Antibody Fv designs against a Micromonosporaceae acyl carrier protein

The target is an acyl carrier protein from Micromonosporaceae: MDEIEQMVRQVCAEALGRDDVGPTDDLVDAGLDSSLTIEVITRLQMQYGVDVLDEFFVEPTVAHLARAIQERSLPSTEG

The starting Fv, with VH and VL each numbered sequentially: VH: EVQLLESGGGLVQPGGSLRLSCAASGFTFSKNIMNWVRQAPGKGLEWVSSIFPGGGSTYYADSVKGRFTISRDNSKNTLYLQMNSLRAEDTAVYYCAGFDEYSFNYVWGQGTTVTVSS VL: DIQMTQSPSSLSASVGDRVTITCRSSQRRRISVNWYQQKPGKAPKLLIFVTSNLQSGVPSRFRGSGSETDFTLTISGLQPEDSATYYCQQILNGYSTFGGGTKVEIK

The two are predicted to dock like this:
């Protein structure tokens, strides 16, 4: 759990060129434009295999993305 | 240049043990999930195990669970695989692999060969 | 768990042909796949990441596409150096699964 949040924070911080990104900071207010957002989502997808772009639009925070990754990493029973 | 180099393979009898190492250079090792992937002679790729950057979360294929243990030492940029209770079906080339943020690439080592035979 | 069904297992084609390799995942949620090329005696090499993104240095004749559970790798204008085995891969959190591979031979 903490490891996923730390990875999300790291990816966001690198995309923004900042090291002061908090878990509840609004990432759009912090400077993620549409191209940087796609970069962040793609990097997370490389590591976790989970596309969280929709979750970003609901709440653009490190904590929300990390929770979404954790929840989406469980096997699906629909198939 | 980014490089991953596996070592520790060899010939071992069934029931035996081996410890594989993977040394990373030029790689963003401490930031990334690392994996072991194996390939039996003439067969396809089979994911074996992965470990998160902090070392606290580990994952295993069902075929090795309980027998293999993945670990990492971020201070030495080294990934490990402890293989116990080896079986003939564990015979394979073992690769380490992971995403490298510097090269934006999924980087593979050259592999180390494990042969389990009487 | 996740299974990746890759087809065909092998194919033979001529230089200049278009070839298509498919993977189907048992996972029903939105996923992505990576594609790798492996030549005999060598480690796999990443071609396509996150379904459709071409890795730097990979020729533009390689294209990945797909969504949901069905994914394709297309090689347009097959070249002699494309003779290799191709694998798809899905990652889900800490787990990973490879397709069975497709051996591509040049006539």
């Amino acid at each position: 759990m903490d490891e996923i949040e730390q990875m999300v924070r790291q990816v966001c911080a690198e995309a923004l060129g900042r090291d002061d990104v908090g878990p509840t900071d609004d990432l759009v207010d912090a400077g993620l434009d549409s191209s940087l957002t796609i970069e962040v989502i793609t990097r997370l997808q490389m590591q976790y295999g989970v596309d969280v772009l929709d979750e970003f639009f609901v709440e653009p925070t490190v904590a929300h993305l990390a929770r979404a990754i954790q929840e989406r990493s469980l096997p699906s029973t629909e198939g | 240049e980014v490089q991953l180099l596996e070592s520790g393979g060899g010939l071992v009898q069934p029931g035996g043990s081996l410890r594989l190492s993977c040394a990373a250079s030029g790689f963003t090792f401490s930031k990334n999930i690392m994996n072991w992937v194996r390939q039996a002679p003439g067969k396809g790729l089979e994911w074996v195990s992965s470990i998160f950057p902090g070392g606290g979360s580990t994952y295993y294929a069902d075929s090795v669970k309980g027998r293999f243990t993945i670990s990492r030492d971020n201070s030495k940029n080294t990934l490990y695989l402890q293989m116990n209770s080896l079986r003939a079906e564990d015979t394979a080339v073992y690769y380490c692999a992971g995403f490298d943020e510097y090269s934006f690439n999924y980087v593979w080592g050259q592999g180390t060969t494990v042969t389990v035979s009487s | 768990d996740i299974q990746m069904t890759q087809s065909p297992s092998s194919l033979s084609a001529s230089v200049g042909d278009r070839v298509t390799i498919t993977c189907r995942s048992s996972q029903r949620r939105r996923i992505s796949v990576n594609w790798y090329q492996q030549k005999p005696g060598k480690a796999p090499k990443l071609l396509i990441f996150v379904t459709s993104n071409l890795q730097s240095g990979v020729p533009s004749r390689f294209r990945g596409s797909g969504s949901e559970t069905d994914f394709t790798l297309t090689i347009s204008g097959l070249q002699p150096e494309d003779s290799a085995t191709y694998y798809c891969q899905q990652i889900l959190n800490g787990y990973s699964t490879f397709g069975g591979g497709t051996k591509v031979e040049i006539k």

None of these binders has been made or assayed, so all structures and effects on binding are computed predictions.

1. The first design combines VH E101D in CDR-H3 with VL R30H in CDR-L1, and the pair is predicted to be helpful. The shorter aspartate keeps the salt bridge to target R43 and adds packing against it, though it still lies near the like charge of target E14. VL R30 sits close to another positive residue, target R72, whereas the largely neutral histidine packs against R72, hydrogen bonds to it and pairs backbone to backbone with target D51. VL S32 also gains a backbone bond to target G49. Relief of repulsion is a plausible cause, but neither edit can be credited alone. Both are carried forward in what is now the current lead.

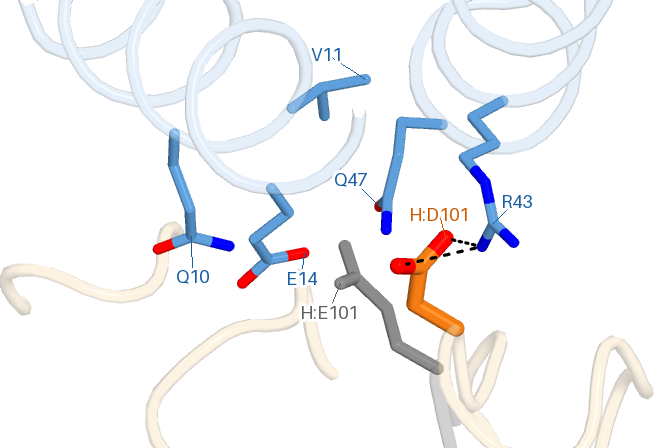
VH E101D beside target E14, R43 and Q47, with the old side chain in gray, the new one in orange and target residues in blue. In every panel, a dashed line is a polar contact in that particular model; the discussion ignores those that don't recur across predictions.

2. VH I33T, in CDR-H1, is predicted to be harmless, with no real gain. Isoleucine packs against target Y48, while the smaller, polar threonine hydrogen bonds to target Q47 instead. Elsewhere, VL S32 comes to rest on target Q45 and VH G56 loses its backbone bond to target E3. The exchanges appear to cancel, and the current lead stands.

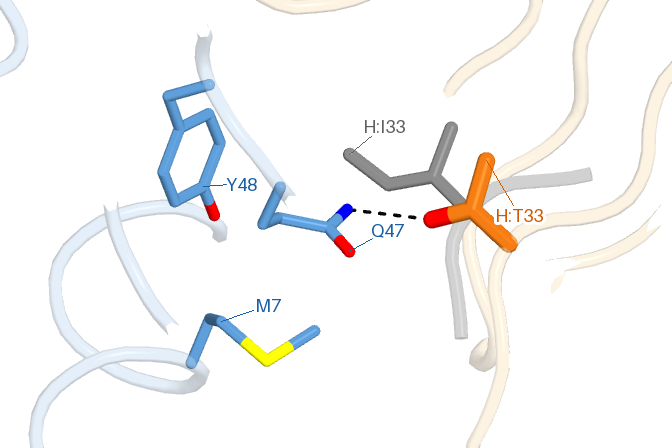
VH I33T with target M7, Q47 and Y48.

3. Together, VL F49L in the framework and VL L92M in CDR-L3 are predicted to be very harmful. In the current lead, VL F49 lies against target M46 and VL L92 against target S73. The variant cannot be placed reliably on the target, so there are no new contacts to interpret. Losing a broad aromatic face beside methionine could matter, as could exchanging a branched side chain for a more flexible one. Neither edit is kept.

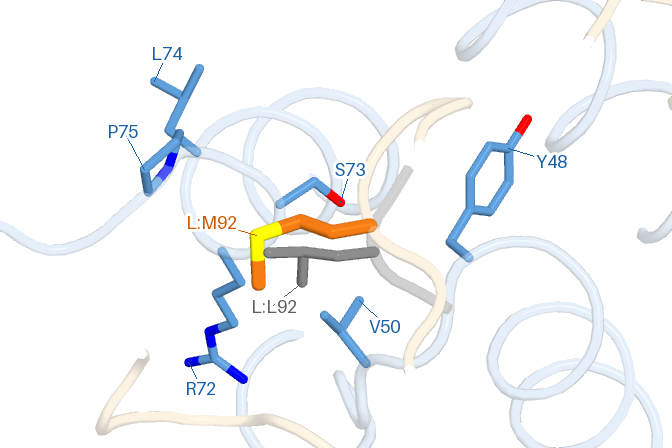
VL L92M among target Y48, R72, S73 and P75.

4. The next design carries VH D101W and VL H30R, a combination predicted to be harmful. Tryptophan spreads over target Q10, V11, E14 and R43 but cannot form the aspartate's salt bridge. The restored arginine finds no stable partner, giving up the histidine's contacts with target D51 and R72. VH N32 and I33 also lose their hold on target Q47 and Y48, respectively. The added surface apparently fails to repay these losses, and both edits are dropped.

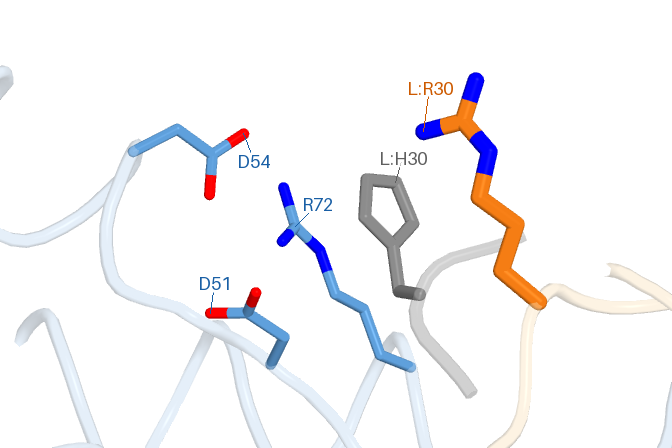
VL H30R near target D51, D54 and R72.

5. Pairing VH G56K in CDR-H2 with VL S32H in CDR-L1 has a harmful predicted effect. Lysine keeps the glycine's backbone bond to target E3, but forms no salt bridge despite its complementary charge. Histidine loses the serine's backbone bond to target G49 and only grazes target Q45, G49 and D51. VH Y106 picks up target M46, while VH F104 leaves target R43. Neither larger side chain seems to earn its space, and the current lead is unchanged.

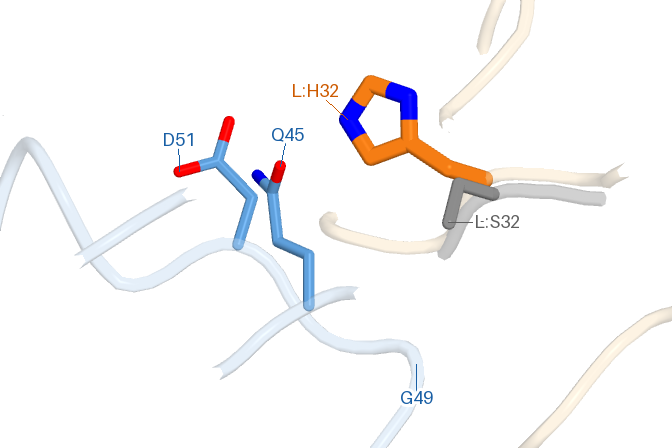
VL S32H with target Q45, G49 and D51.

6. For VH G55S, in CDR-H2, the prediction is harmful. Glycine has little contact with target E3, and serine does hydrogen bond to it. However, VH G56 and S57 both lose their backbone bonds to that same glutamate, and VH I33 no longer packs on target Y48. Glycine allows backbone angles that other residues resist, so the edit may distort a turn that presents several donors to E3. Glycine stays.

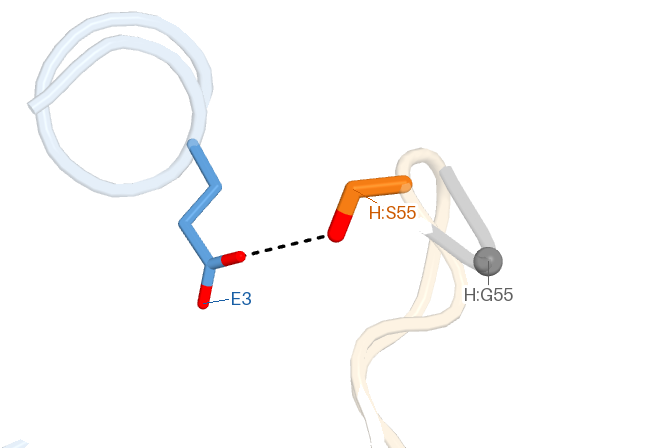
VH G55S next to target E3.

7. Enlarging a CDR-H3 ring with VH F99W is predicted to be harmless but brings no advantage. Phenylalanine packs on target M46 and Q47, and tryptophan retains only M46. VL S32 trades its bond to target G49 for one to Q45, VL N34 reaches target M46, and VH S57 loses its backbone bond to target E3. The extra bulk seems merely to redistribute contacts, and it is not adopted.

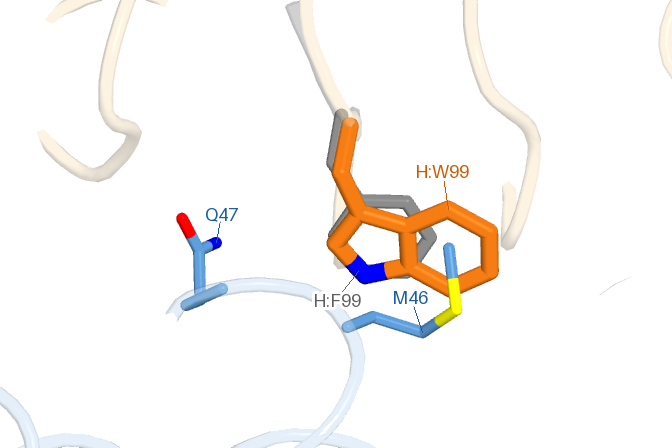
VH F99W with target M46 and Q47.

8. VH I33H and VL H30F are made together, with a strongly harmful predicted result. The first replaces the aliphatic side chain on target Y48 with a polar ring. The second removes the ring nitrogens that can hydrogen bond to target R72. No dependable binding pose emerges, so the damage cannot be traced to either change, and both are discarded.

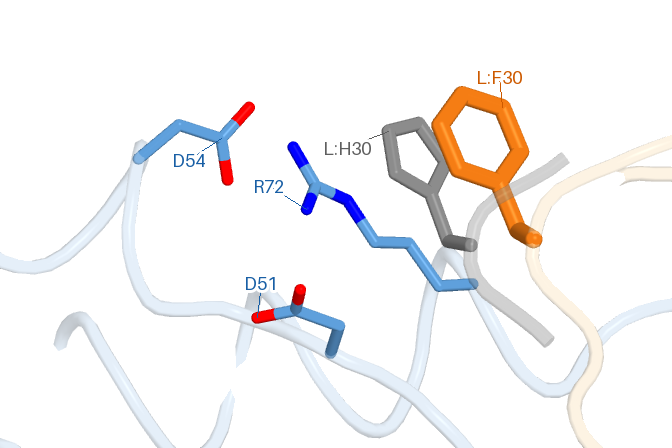
VL H30F, laid onto the earlier design's pose, with target D51, D54 and R72.

9. The single edit VH F99P is predicted to be very helpful. Proline packs on target M46 and Q47 just as phenylalanine does, despite being much smaller. Around it, VH I33 gains a backbone bond to target Q47 and VH D101 is no longer close to target E14, although VL Q27 loses contact with target P75. A compact, rigid residue may shape CDR-H3 so that its neighbours meet the target's helices more favorably. This design becomes the current lead.

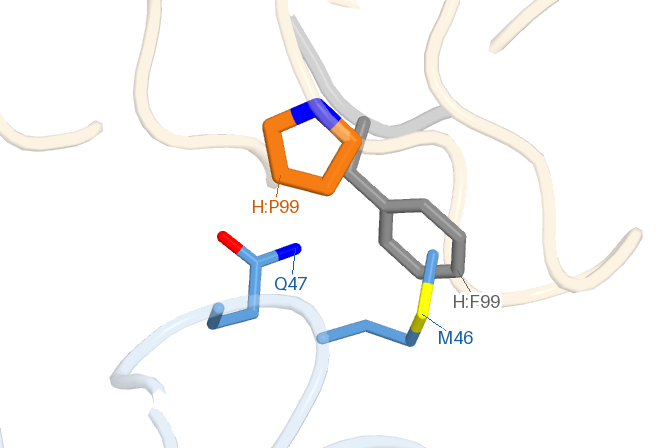
VH F99P with target M46 and Q47.

10. In CDR-H2, VH F52S is predicted to be severely harmful. The phenylalanine packs against both target E3 and Y48, linking two regions that are distant in sequence. With serine, the model yields no trustworthy complex. A small hydroxyl side chain presumably cannot replace that nonpolar surface, and F52 is retained.

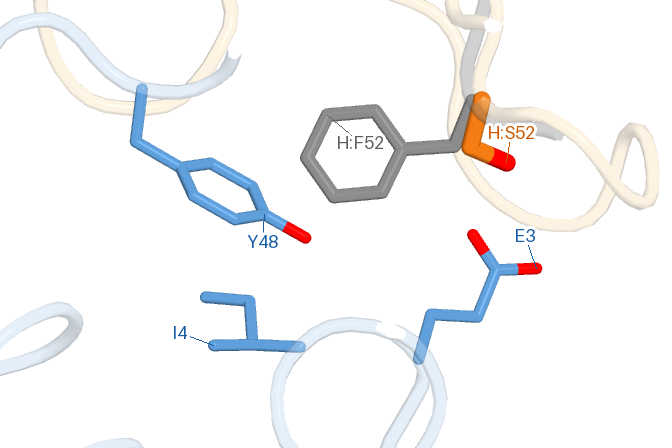
VH F52S, laid onto the earlier design's pose, with target E3, I4 and Y48.

11. A design with VH P99Y and VL V50L, the latter in CDR-L2, is predicted to be very harmful. Tyrosine still packs on target M46 and Q47, and leucine extends the valine's contact with target Q45 to M46. Yet VH D101 is again near target E14, and VL S32 bonds to target Q45 in place of G49. The decline fits the idea that proline suits VH 99 better than an aromatic ring, though leucine may share the blame. Neither edit is carried forward.

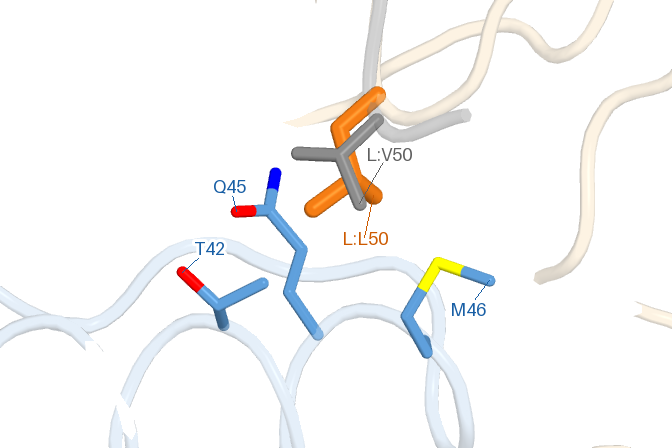
VL V50L with target T42, Q45 and M46.

12. VH G56S, in CDR-H2, is predicted to be helpful. In the current lead this glycine makes only slight contact with target E3, whereas serine hydrogen bonds to it. VH G54 adds a backbone bond to the same glutamate and VH Y102 packs on target R43, while VL Q27 loses a bond to the backbone of target S76. Unlike the serine tried at VH 55, this one appears to add to the donors around the carboxylate without displacing others. The edit joins the current lead.

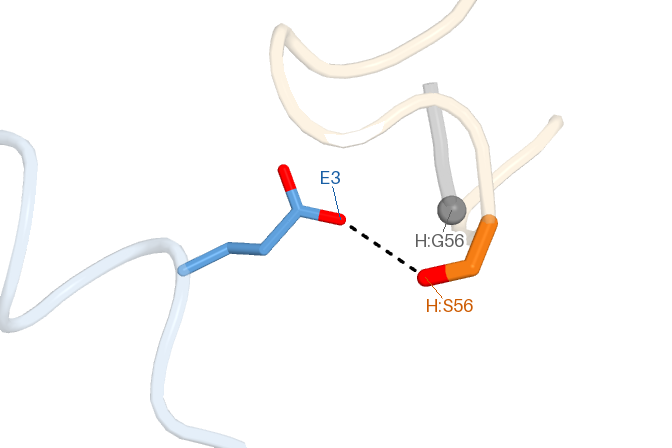
VH G56S next to target E3.

13. Adding a hydroxyl through VH F52Y is predicted to be highly harmful. Tyrosine keeps the packing on target E3 and Y48 and also reaches I4, so the local contacts do not explain the outcome. The notable losses are in CDR-H3, where VH D101 gives up its salt bridge with target R43 and its packing on R43 and M46. The hydroxyl may shift how the whole Fv sits, at a cost that a new contact between VH F104 and target E39 does not offset. Phenylalanine remains.

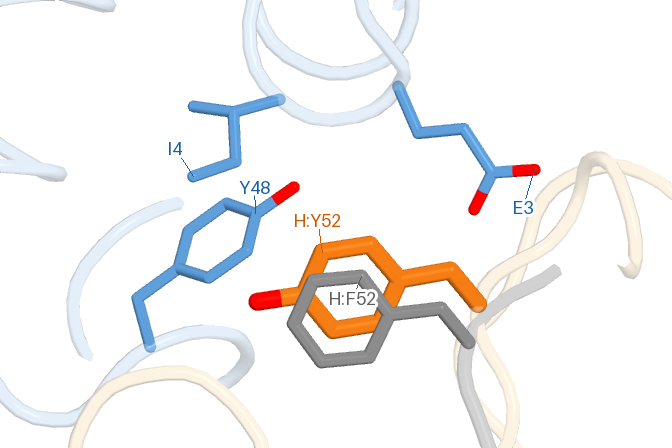
VH F52Y with target E3, I4 and Y48.

14. With VH G54I, also in CDR-H2, the predicted effect is harmless and essentially neutral. Isoleucine preserves the glycine's backbone bond to target E3 and adds packing against that residue. There is evidently room in the model for a side chain, but nonpolar contact with a charged residue probably offers little. The current lead keeps its glycine.

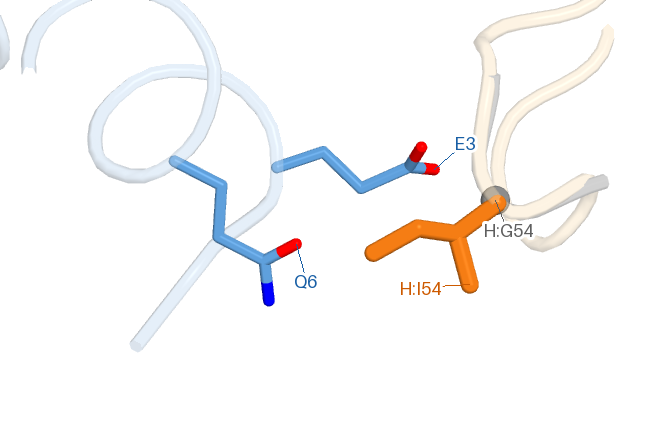
VH G54I with target E3 and Q6.

15. VH Y102R, in CDR-H3, is predicted to be harmless, leaving the design about level with the current lead. Tyrosine packs on the oppositely charged target residues E14 and R43. Arginine forms a salt bridge with E14 but brings its positive charge close to R43. Attraction and repulsion plausibly balance, and the edit is not kept.

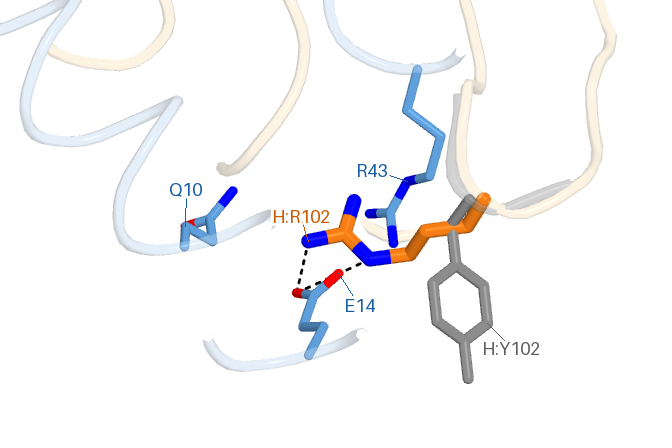
VH Y102R with target Q10, E14 and R43.

The best design overall is design 12, which carries VH F99P, E101D and G56S together with VL R30H. Its interface is modelled with confidence, and it is predicted to be a large improvement on the starting Fv.

Its sequence is: VH: EVQLLESGGGLVQPGGSLRLSCAASGFTFSKNIMNWVRQAPGKGLEWVSSIFPGGSSTYYADSVKGRFTISRDNSKNTLYLQMNSLRAEDTAVYYCAGPDDYSFNYVWGQGTTVTVSS VL: DIQMTQSPSSLSASVGDRVTITCRSSQRRHISVNWYQQKPGKAPKLLIFVTSNLQSGVPSRFRGSGSETDFTLTISGLQPEDSATYYCQQILNGYSTFGGGTKVEIK

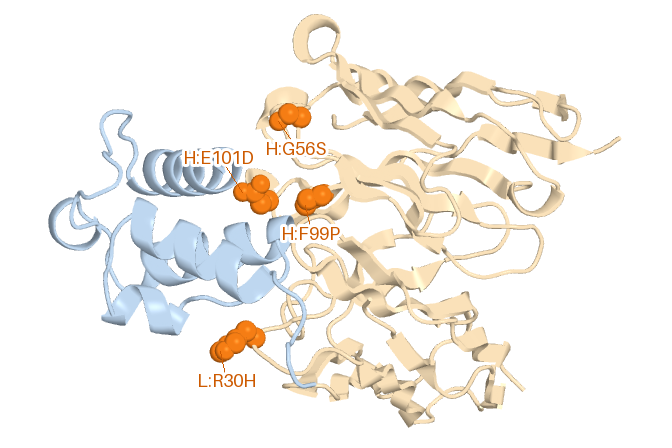
The final complex, with the target in pale blue, the binder in pale orange and the side chains that differ from the start as orange spheres.

The predictions favor a binder centred on the target's helical stretch from T42 to Y48. Target M46 and Q47 are best met by a compact proline at VH 99, with VH F104 and VL F49 covering T42 and M46 and VH N32 bonding to Q47. Target Y48 takes nonpolar packing from VH F52, VH I33 and VL I91, along with a backbone bond from VL N93. Of these, VH 52 looks especially strict, accepting neither serine nor tyrosine.

Around this core, the favored residues answer the target's charges: aspartate at VH 101 for R43, lysine at VH 31 for E14, and small hydrogen bond donors at VH 56 and 57 for E3, with glycine preserved at VH 55. Near target R72, the preferred designs carry histidine at VL 30 rather than arginine, although that change is never tested alone. The predictions argue against edits that add a local contact while breaking the R43 salt bridge or the bonds around E3, and they show no gain from extra bulk at VH 54 or 99, or from a positive charge between target E14 and R43.